A leucine on a loop, a greasy side chain set between an aspartate and a glycine, was the most distinctive residue of this site. It belonged to the target, an FHA domain-containing protein from unclassified Sorangiineae, and the binder was a helical miniprotein of 72 residues. All structures and outcomes here came from prediction, and none was measured.

Target sequence: MTASSSTHVAVTLSVYRRERLVKTVTLRDPVLRIGTDPRSQLSIDDTTASRTHAVVEVREDGPTLIDLGTNSGTWVNGARVNRCRLRVGDEIRIGTTHIHVERIEAAAN

Starting binder sequence: QSIFEEIIEELEREEDEDEGENPSSFAEPIRYLKELVRALASSDFEGAYREIIRERLEELREERREARRRAQ

That leucine, the target's Leu68, lay beside a strand surface carrying Val31, Val55, Ile66 and Glu57, with arginines around the rim. The starting binder met it with its second and third helices and the loop between them. Each candidate was compared with the parent sequence, the best design up to that point, and every change was made in the binder.

## Candidate 1

L33G + L36E + I52N + E55L ranked far below the parent sequence. No reliable pose emerged, so only the old contacts could be read. Leu33 had grazed the target's Leu68, Leu36 had rested on its Ile66, and Ile52 had covered its Arg33 and Val55. The binder's Glu55 had paired with target Arg33 and Arg39. Removing nonpolar contact and charge pairing together probably left too little to hold the helices in place.

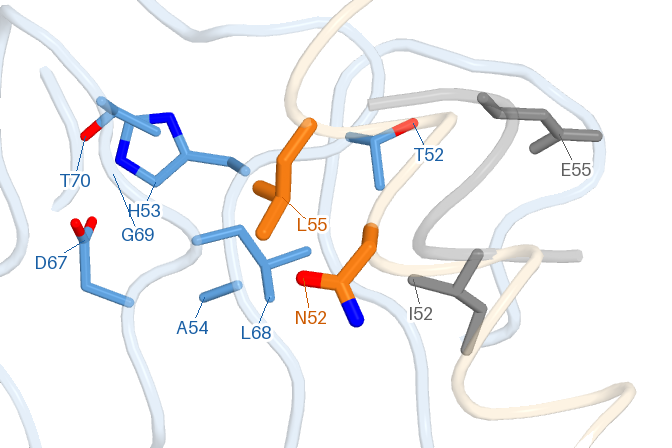
I52N and E55L are laid onto the earlier pose near target Thr52, Asp67 and Leu68, with old side chains gray, new ones orange and target residues blue. Each close-up shows one of several predicted models, with close polar atoms joined by dashes; some don't hold up in repeat predictions, and the text doesn't count them.

## Candidate 2

E59Y ranked worse. In the third helix, Glu59 had lain against the target's Ser50 and Arg51 and hydrogen-bonded to the backbone of Arg51 and Thr52. Tyrosine found no lasting contact, and the binder's Glu62 lost its salt bridge to Arg51. Small gains elsewhere did not compensate. This target loop seemed to suit a carboxylate, which can accept backbone hydrogen bonds, better than a bulky ring.

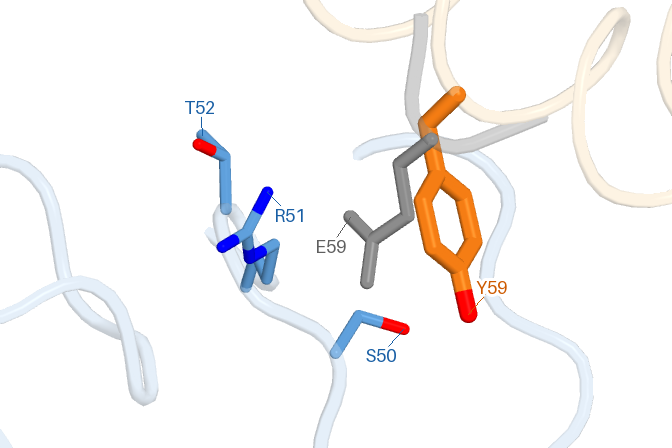
E59Y is shown with target Ser50, Arg51 and Thr52.

## Candidate 3

With E55P + E58D, the design ranked much lower. It had no dependable pose. Glu58 had held no steady contact, whereas Glu55 had paired with the target's Arg33 and Arg39. Proline lacks both the charge and the backbone NH that a helix needs, so disruption of the third helix was a plausible cause, though the changes were not separated.

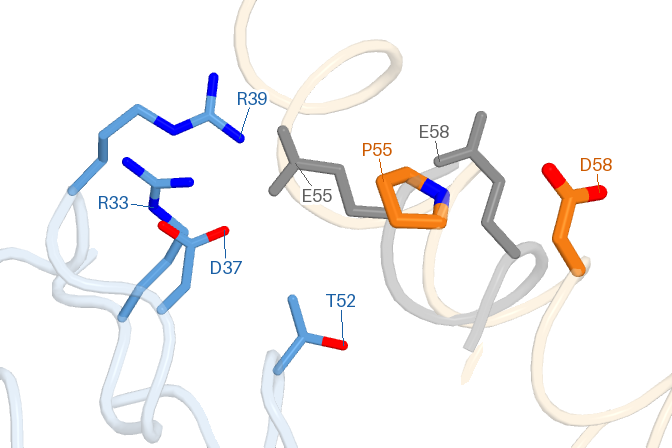
E55P and E58D are shown with target Arg33, Asp37, Arg39 and Thr52.

## Candidate 4

Y32I ranked about level with the parent sequence and was not kept. In the second helix, Tyr32 had hydrogen-bonded to the backbone of target Asp67 and lain across Asp67, Leu68, Gly69 and Asn82. Isoleucine reached only Gly69 and Asn82. The tyrosine's wider reach evidently mattered less than its contacts suggested.

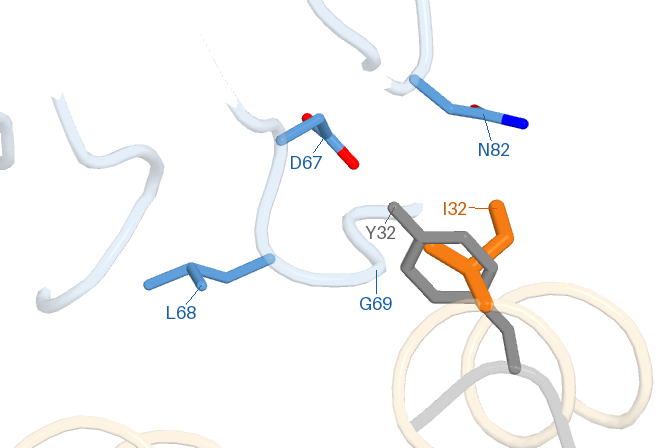
Y32I is shown with target Asp67, Leu68, Gly69 and Asn82.

## Candidate 5

D44P ranked better and became the parent sequence. Asp44, in the loop between the contacting helices, had only brushed the target's Arg59, while proline packed against it. The binder's Tyr32 also gained a hydrogen bond to the backbone of target Asn82, and its Ser43 gained one to target Glu57. Proline restricts the backbone and may have held this loop in a favorable shape.

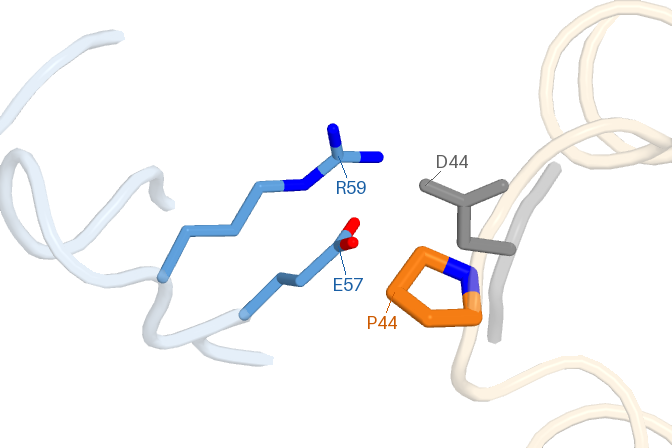
D44P is shown with target Glu57 and Arg59.

## Candidate 6

A39E + Y49W ranked higher, and both changes were carried forward. Ala39, in the second helix, had scarcely reached the target's Arg83, and glutamate formed a salt bridge with it. In the third helix, Tyr49 had covered target Val31, Val55 and Glu57. Tryptophan gave up Val31 but extended to Ile66 and Leu68, still hydrogen-bonding to Glu57. The larger ring appeared to suit a greasy patch with an acid at its edge, although the new charge pair could equally have contributed.

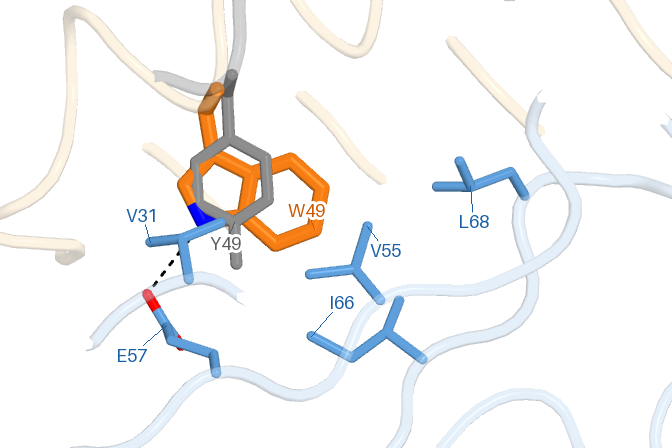
Y49W is shown with target Val31, Val55, Glu57, Ile66 and Leu68.

## Candidate 7

Y32F + E39L + L40Y + A48G ranked far worse. Phe32 lacked the hydroxyl that had bonded to the backbone of target Asp67, Leu39 lost the salt bridge to target Arg83, and Gly48 no longer touched target Val31. Tyr40 gained packing on the target's Glu57 and Ile66, but the binder's Trp49 slipped off Leu68. Since isoleucine had been tolerated at position 32, the missing hydroxyl alone was an unlikely explanation.

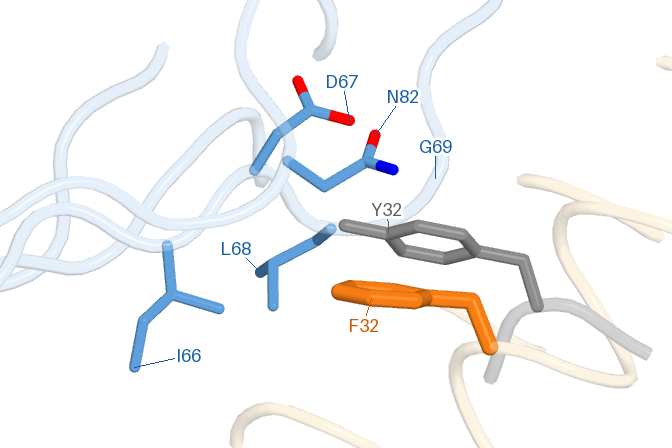
Y32F is shown with target Ile66, Asp67, Leu68, Gly69 and Asn82.

## Candidate 8

L33F + L36M + A48I + E62K came out lower in the ranking. Phe33 only skimmed the target, as leucine had, and Ile48 sat on target Val31 like the alanine before it. Met36 added the target's Leu68 to its Ile66 contact, while the binder's Tyr32 lost Leu68. The clearest loss was the salt bridge to target Arg51, where Lys62 replaced an acid with a like charge. That was a likely contributor, but it was not tested alone.

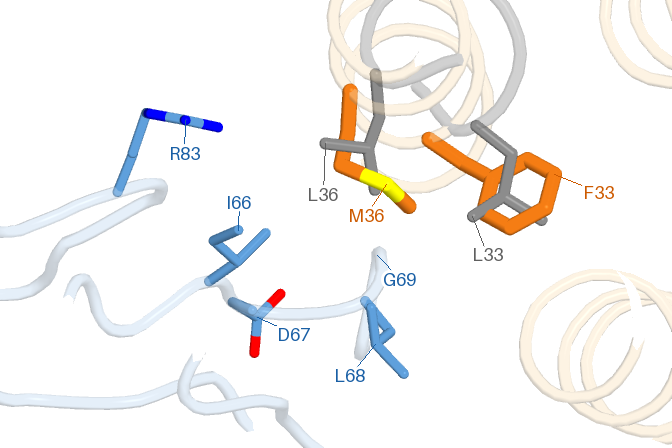
L36M and L33F are shown with target Ile66, Leu68, Gly69 and Arg83.

## Candidate 9

E55D left the ranking essentially unchanged, so the parent sequence stood. Aspartate kept the salt bridge that glutamate had made from the third helix to the target's Arg33. The long, flexible arginine could presumably meet either acid.

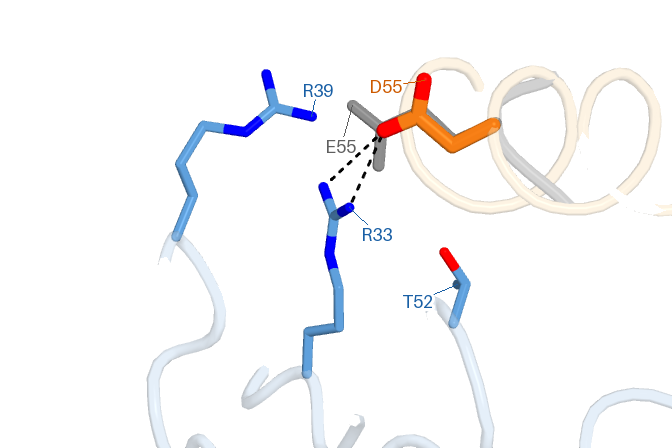
E55D is shown with target Arg33, Arg39 and Thr52.

## Candidate 10

P29Q ranked about the same and was set aside. Pro29, early in the second helix, had barely met the target's Gly69, and glutamine hydrogen-bonded to that residue's backbone. An exposed hydrogen bond competes with water, which may explain why it brought no clear gain.

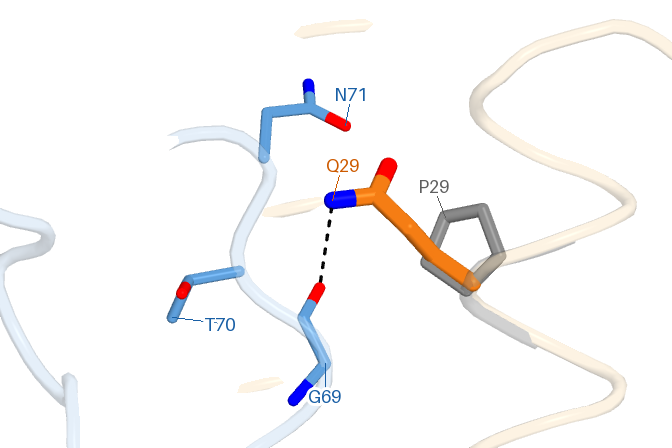
P29Q is shown with target Gly69, Thr70 and Asn71.

## Candidate 11

E62D ranked neither higher nor lower to any clear degree, and Glu62 stayed. Both acids formed a salt bridge with the target's Arg51. At this end of the third helix, side-chain length seemed to matter little as long as the charge remained.

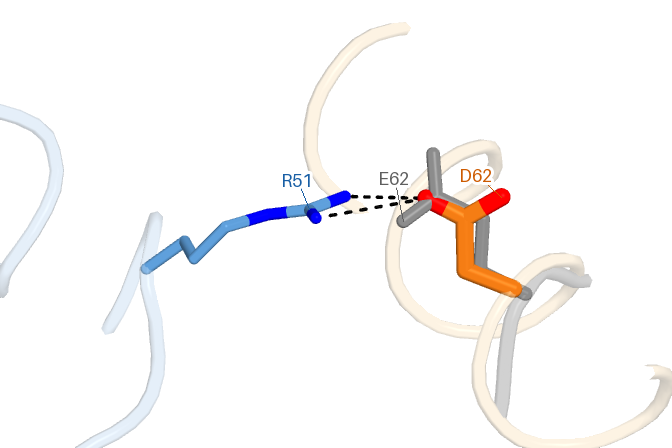
E62D is shown with target Arg51.

## Candidate 12

L33D + I52F ranked much worse. Asp33 lost leucine's light touch on the target's Leu68 and put a charge beside a nonpolar surface. Ile52 had nestled against target Val55 and Leu68, whereas phenylalanine lay on Val31 and Arg33. The binder's Trp49 picked up target Val31, and its Leu36 came off Ile66. The central packing had rearranged, perhaps through the ring's bulk, the new charge, or both.

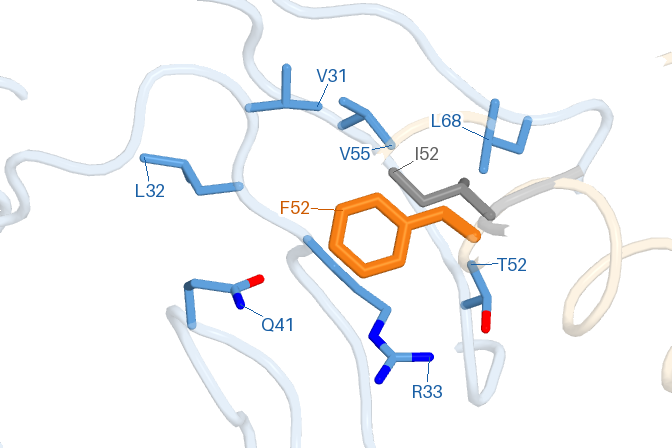
I52F is shown with target Val31, Arg33, Val55 and Leu68.

## Candidate 13

E55Q + E59R ranked lower. Gln55 traded the salt bridge to target Arg33 for a glancing contact. The binder's new Arg59 barely reached target Arg51 and made none of glutamate's backbone hydrogen bonds. Further losses followed along the helix: Arg56 left the target's Thr52 and Leu68, and Glu62 parted from Arg51. Replacing acids with a neutral and a positive residue probably suited this arginine-rich edge poorly.

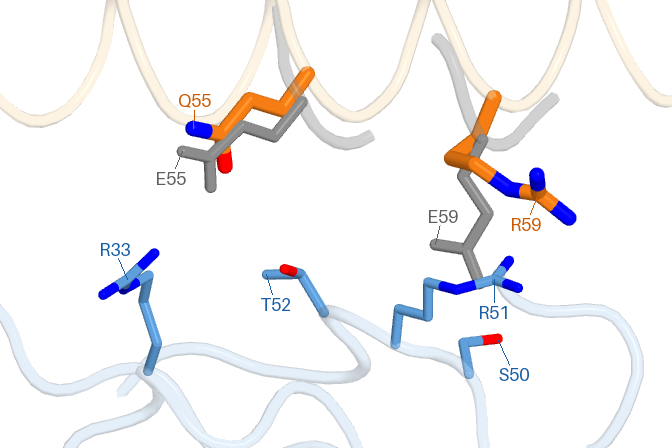
E59R and E55Q are shown with target Arg33, Ser50, Arg51 and Thr52.

## Candidate 14

S43D + E62Q ranked worse than the parent sequence. In the binder's loop, Ser43 had hydrogen-bonded to target Glu57. Aspartate gained a salt bridge to target Arg59 but placed its negative charge close to Glu57. Gln62, meanwhile, lost the pairing with target Arg51. Either the repulsion or the lost pair could have outweighed the new bridge.

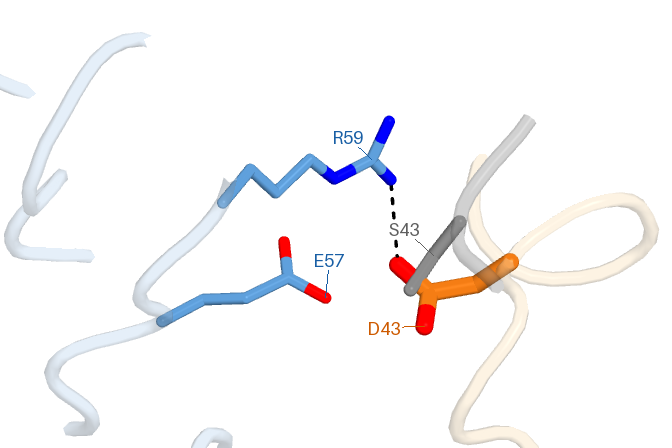
S43D is shown with target Glu57 and Arg59.

## Candidate 15

The ranking fell steeply with W49Y + R56Q. Tyrosine kept the hydrogen bond to target Glu57 and returned to Val31, giving up Val55, Ile66 and Leu68. Arg56 had lain along the target's Thr52, Leu68 and Thr70 and bonded to the backbone of Leu68 and Gly69; the shorter glutamine retained only the Leu68 contacts. The binder's Leu36 and Glu59 also lost contacts. Both large side chains had converged on Leu68, and shrinking them together probably loosened the middle of the interface.

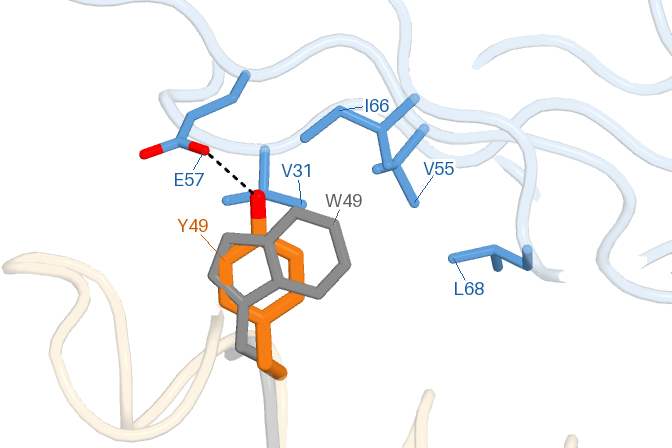
W49Y is shown with target Val31, Val55, Glu57, Ile66 and Leu68.

## Candidate 16

Y32L + F45N + A48N + E59S ranked below the parent sequence. Leu32 reached only target Asn82, and Ser59 touched target Arg51 without glutamate's backbone bonds. In the loop, Phe45 had covered the target's Pro30, Val31 and Glu57. Asparagine kept Val31 and hydrogen-bonded to Glu57 and the Val58 backbone, while the binder's Asn48 stayed on Val31. These and other new contacts apparently did not repay the lost ring packing and backbone bonds.

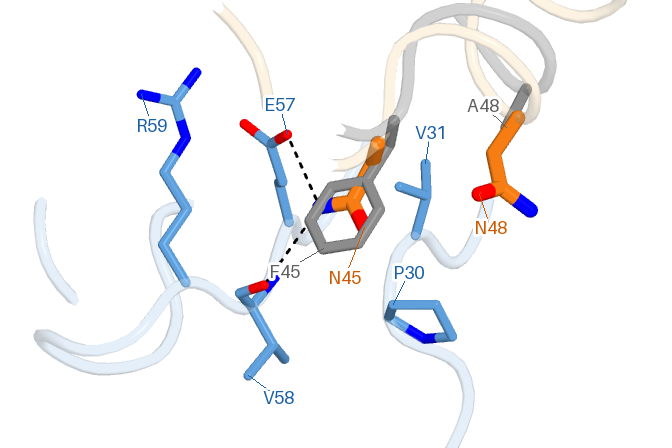
F45N and A48N are shown with target Pro30, Val31, Glu57, Val58 and Arg59.

## Candidate 17

F4L + S25R + P29Q + S43T ranked better and became the parent sequence. Position 4, in the first helix, had no steady target contact before or after. Arg25 hydrogen-bonded to the target's Asn71, which serine had not done, and Gln29 bonded to both Asn71 and the Gly69 backbone. Thr43 preserved serine's bond to target Glu57. The binder's Leu36 gained target Leu68, while its Arg56 lost Thr52. P29Q alone had made no difference, so the gain presumably needed the other changes, possibly through the joint hold on Asn71.

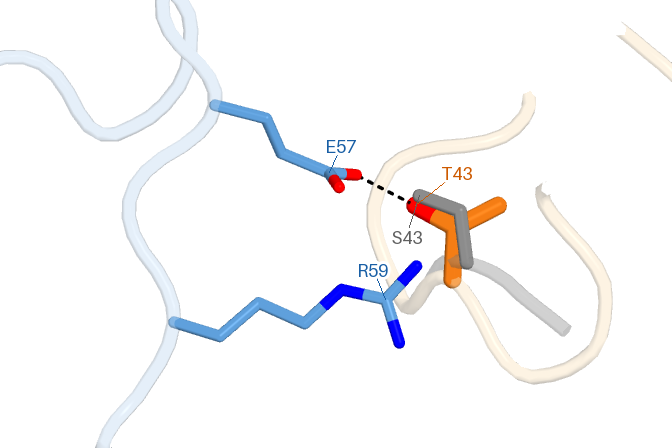
S43T is shown with target Glu57 and Arg59.

## Candidate 18

S42R ranked on a par with the parent sequence and was not adopted. At this loop position, serine and arginine alike only grazed the target's Arg59. The longer side chain probably remained mostly in solvent.

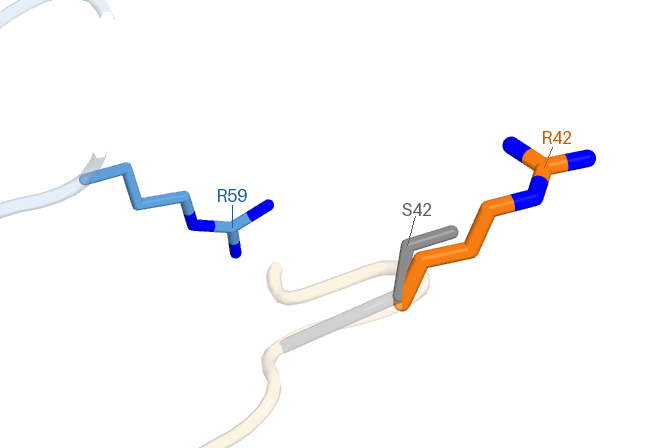
S42R is shown with target Arg59.

## The final design

Candidate 17 was the best overall. It carried F4L + S25R + P29Q + A39E + S43T + D44P + Y49W, ranked far better than the start, and had a confidently predicted interface.

Final binder sequence: QSILEEIIEELEREEDEDEGENPSRFAEQIRYLKELVRELASTPFEGAWREIIRERLEELREERREARRRAQ

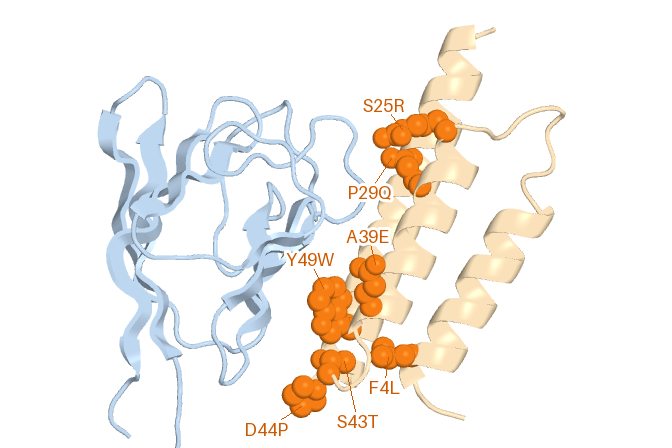
The final complex is shown with the target pale blue, the binder pale orange and the side chains that differ from the start as orange spheres.

## What the target wanted

The predictions favored a nonpolar center over the target's Val55, Ile66 and Leu68, supplied by the binder's Leu33, Leu36, Trp49 and Ile52. Trp49 also bonded to target Glu57, and the long Arg56 reached the backbone of target Leu68 and Gly69. The binder's Phe45 and Ala48 covered target Val31. Its Tyr32 lay across the Leu68 loop, though isoleucine served about as well.

Around the rim, they favored acids at binder positions 39, 55 and 62, facing target Arg83, Arg33 and Arg51. Aspartate matched glutamate at 55 and 62. Binder position 59 did best with glutamate bonded to the backbone of target Arg51 and Thr52, and every candidate that replaced it ranked lower. The binder's loop was best served by proline at 44 and a small hydroxyl side chain at 43, facing target Glu57. Hydrogen-bond donors at 25 and 29, near target Asn71, belonged to an improving combination.

The predictions disfavored designs with charged or polar residues in the nonpolar center, a bulky ring at 52, smaller side chains at both 49 and 56, proline or glycine within the third helix, an acid beside target Glu57, or lost acids along the rim. Most of these warnings came from combined changes, so they applied more firmly to the combinations than to any single residue.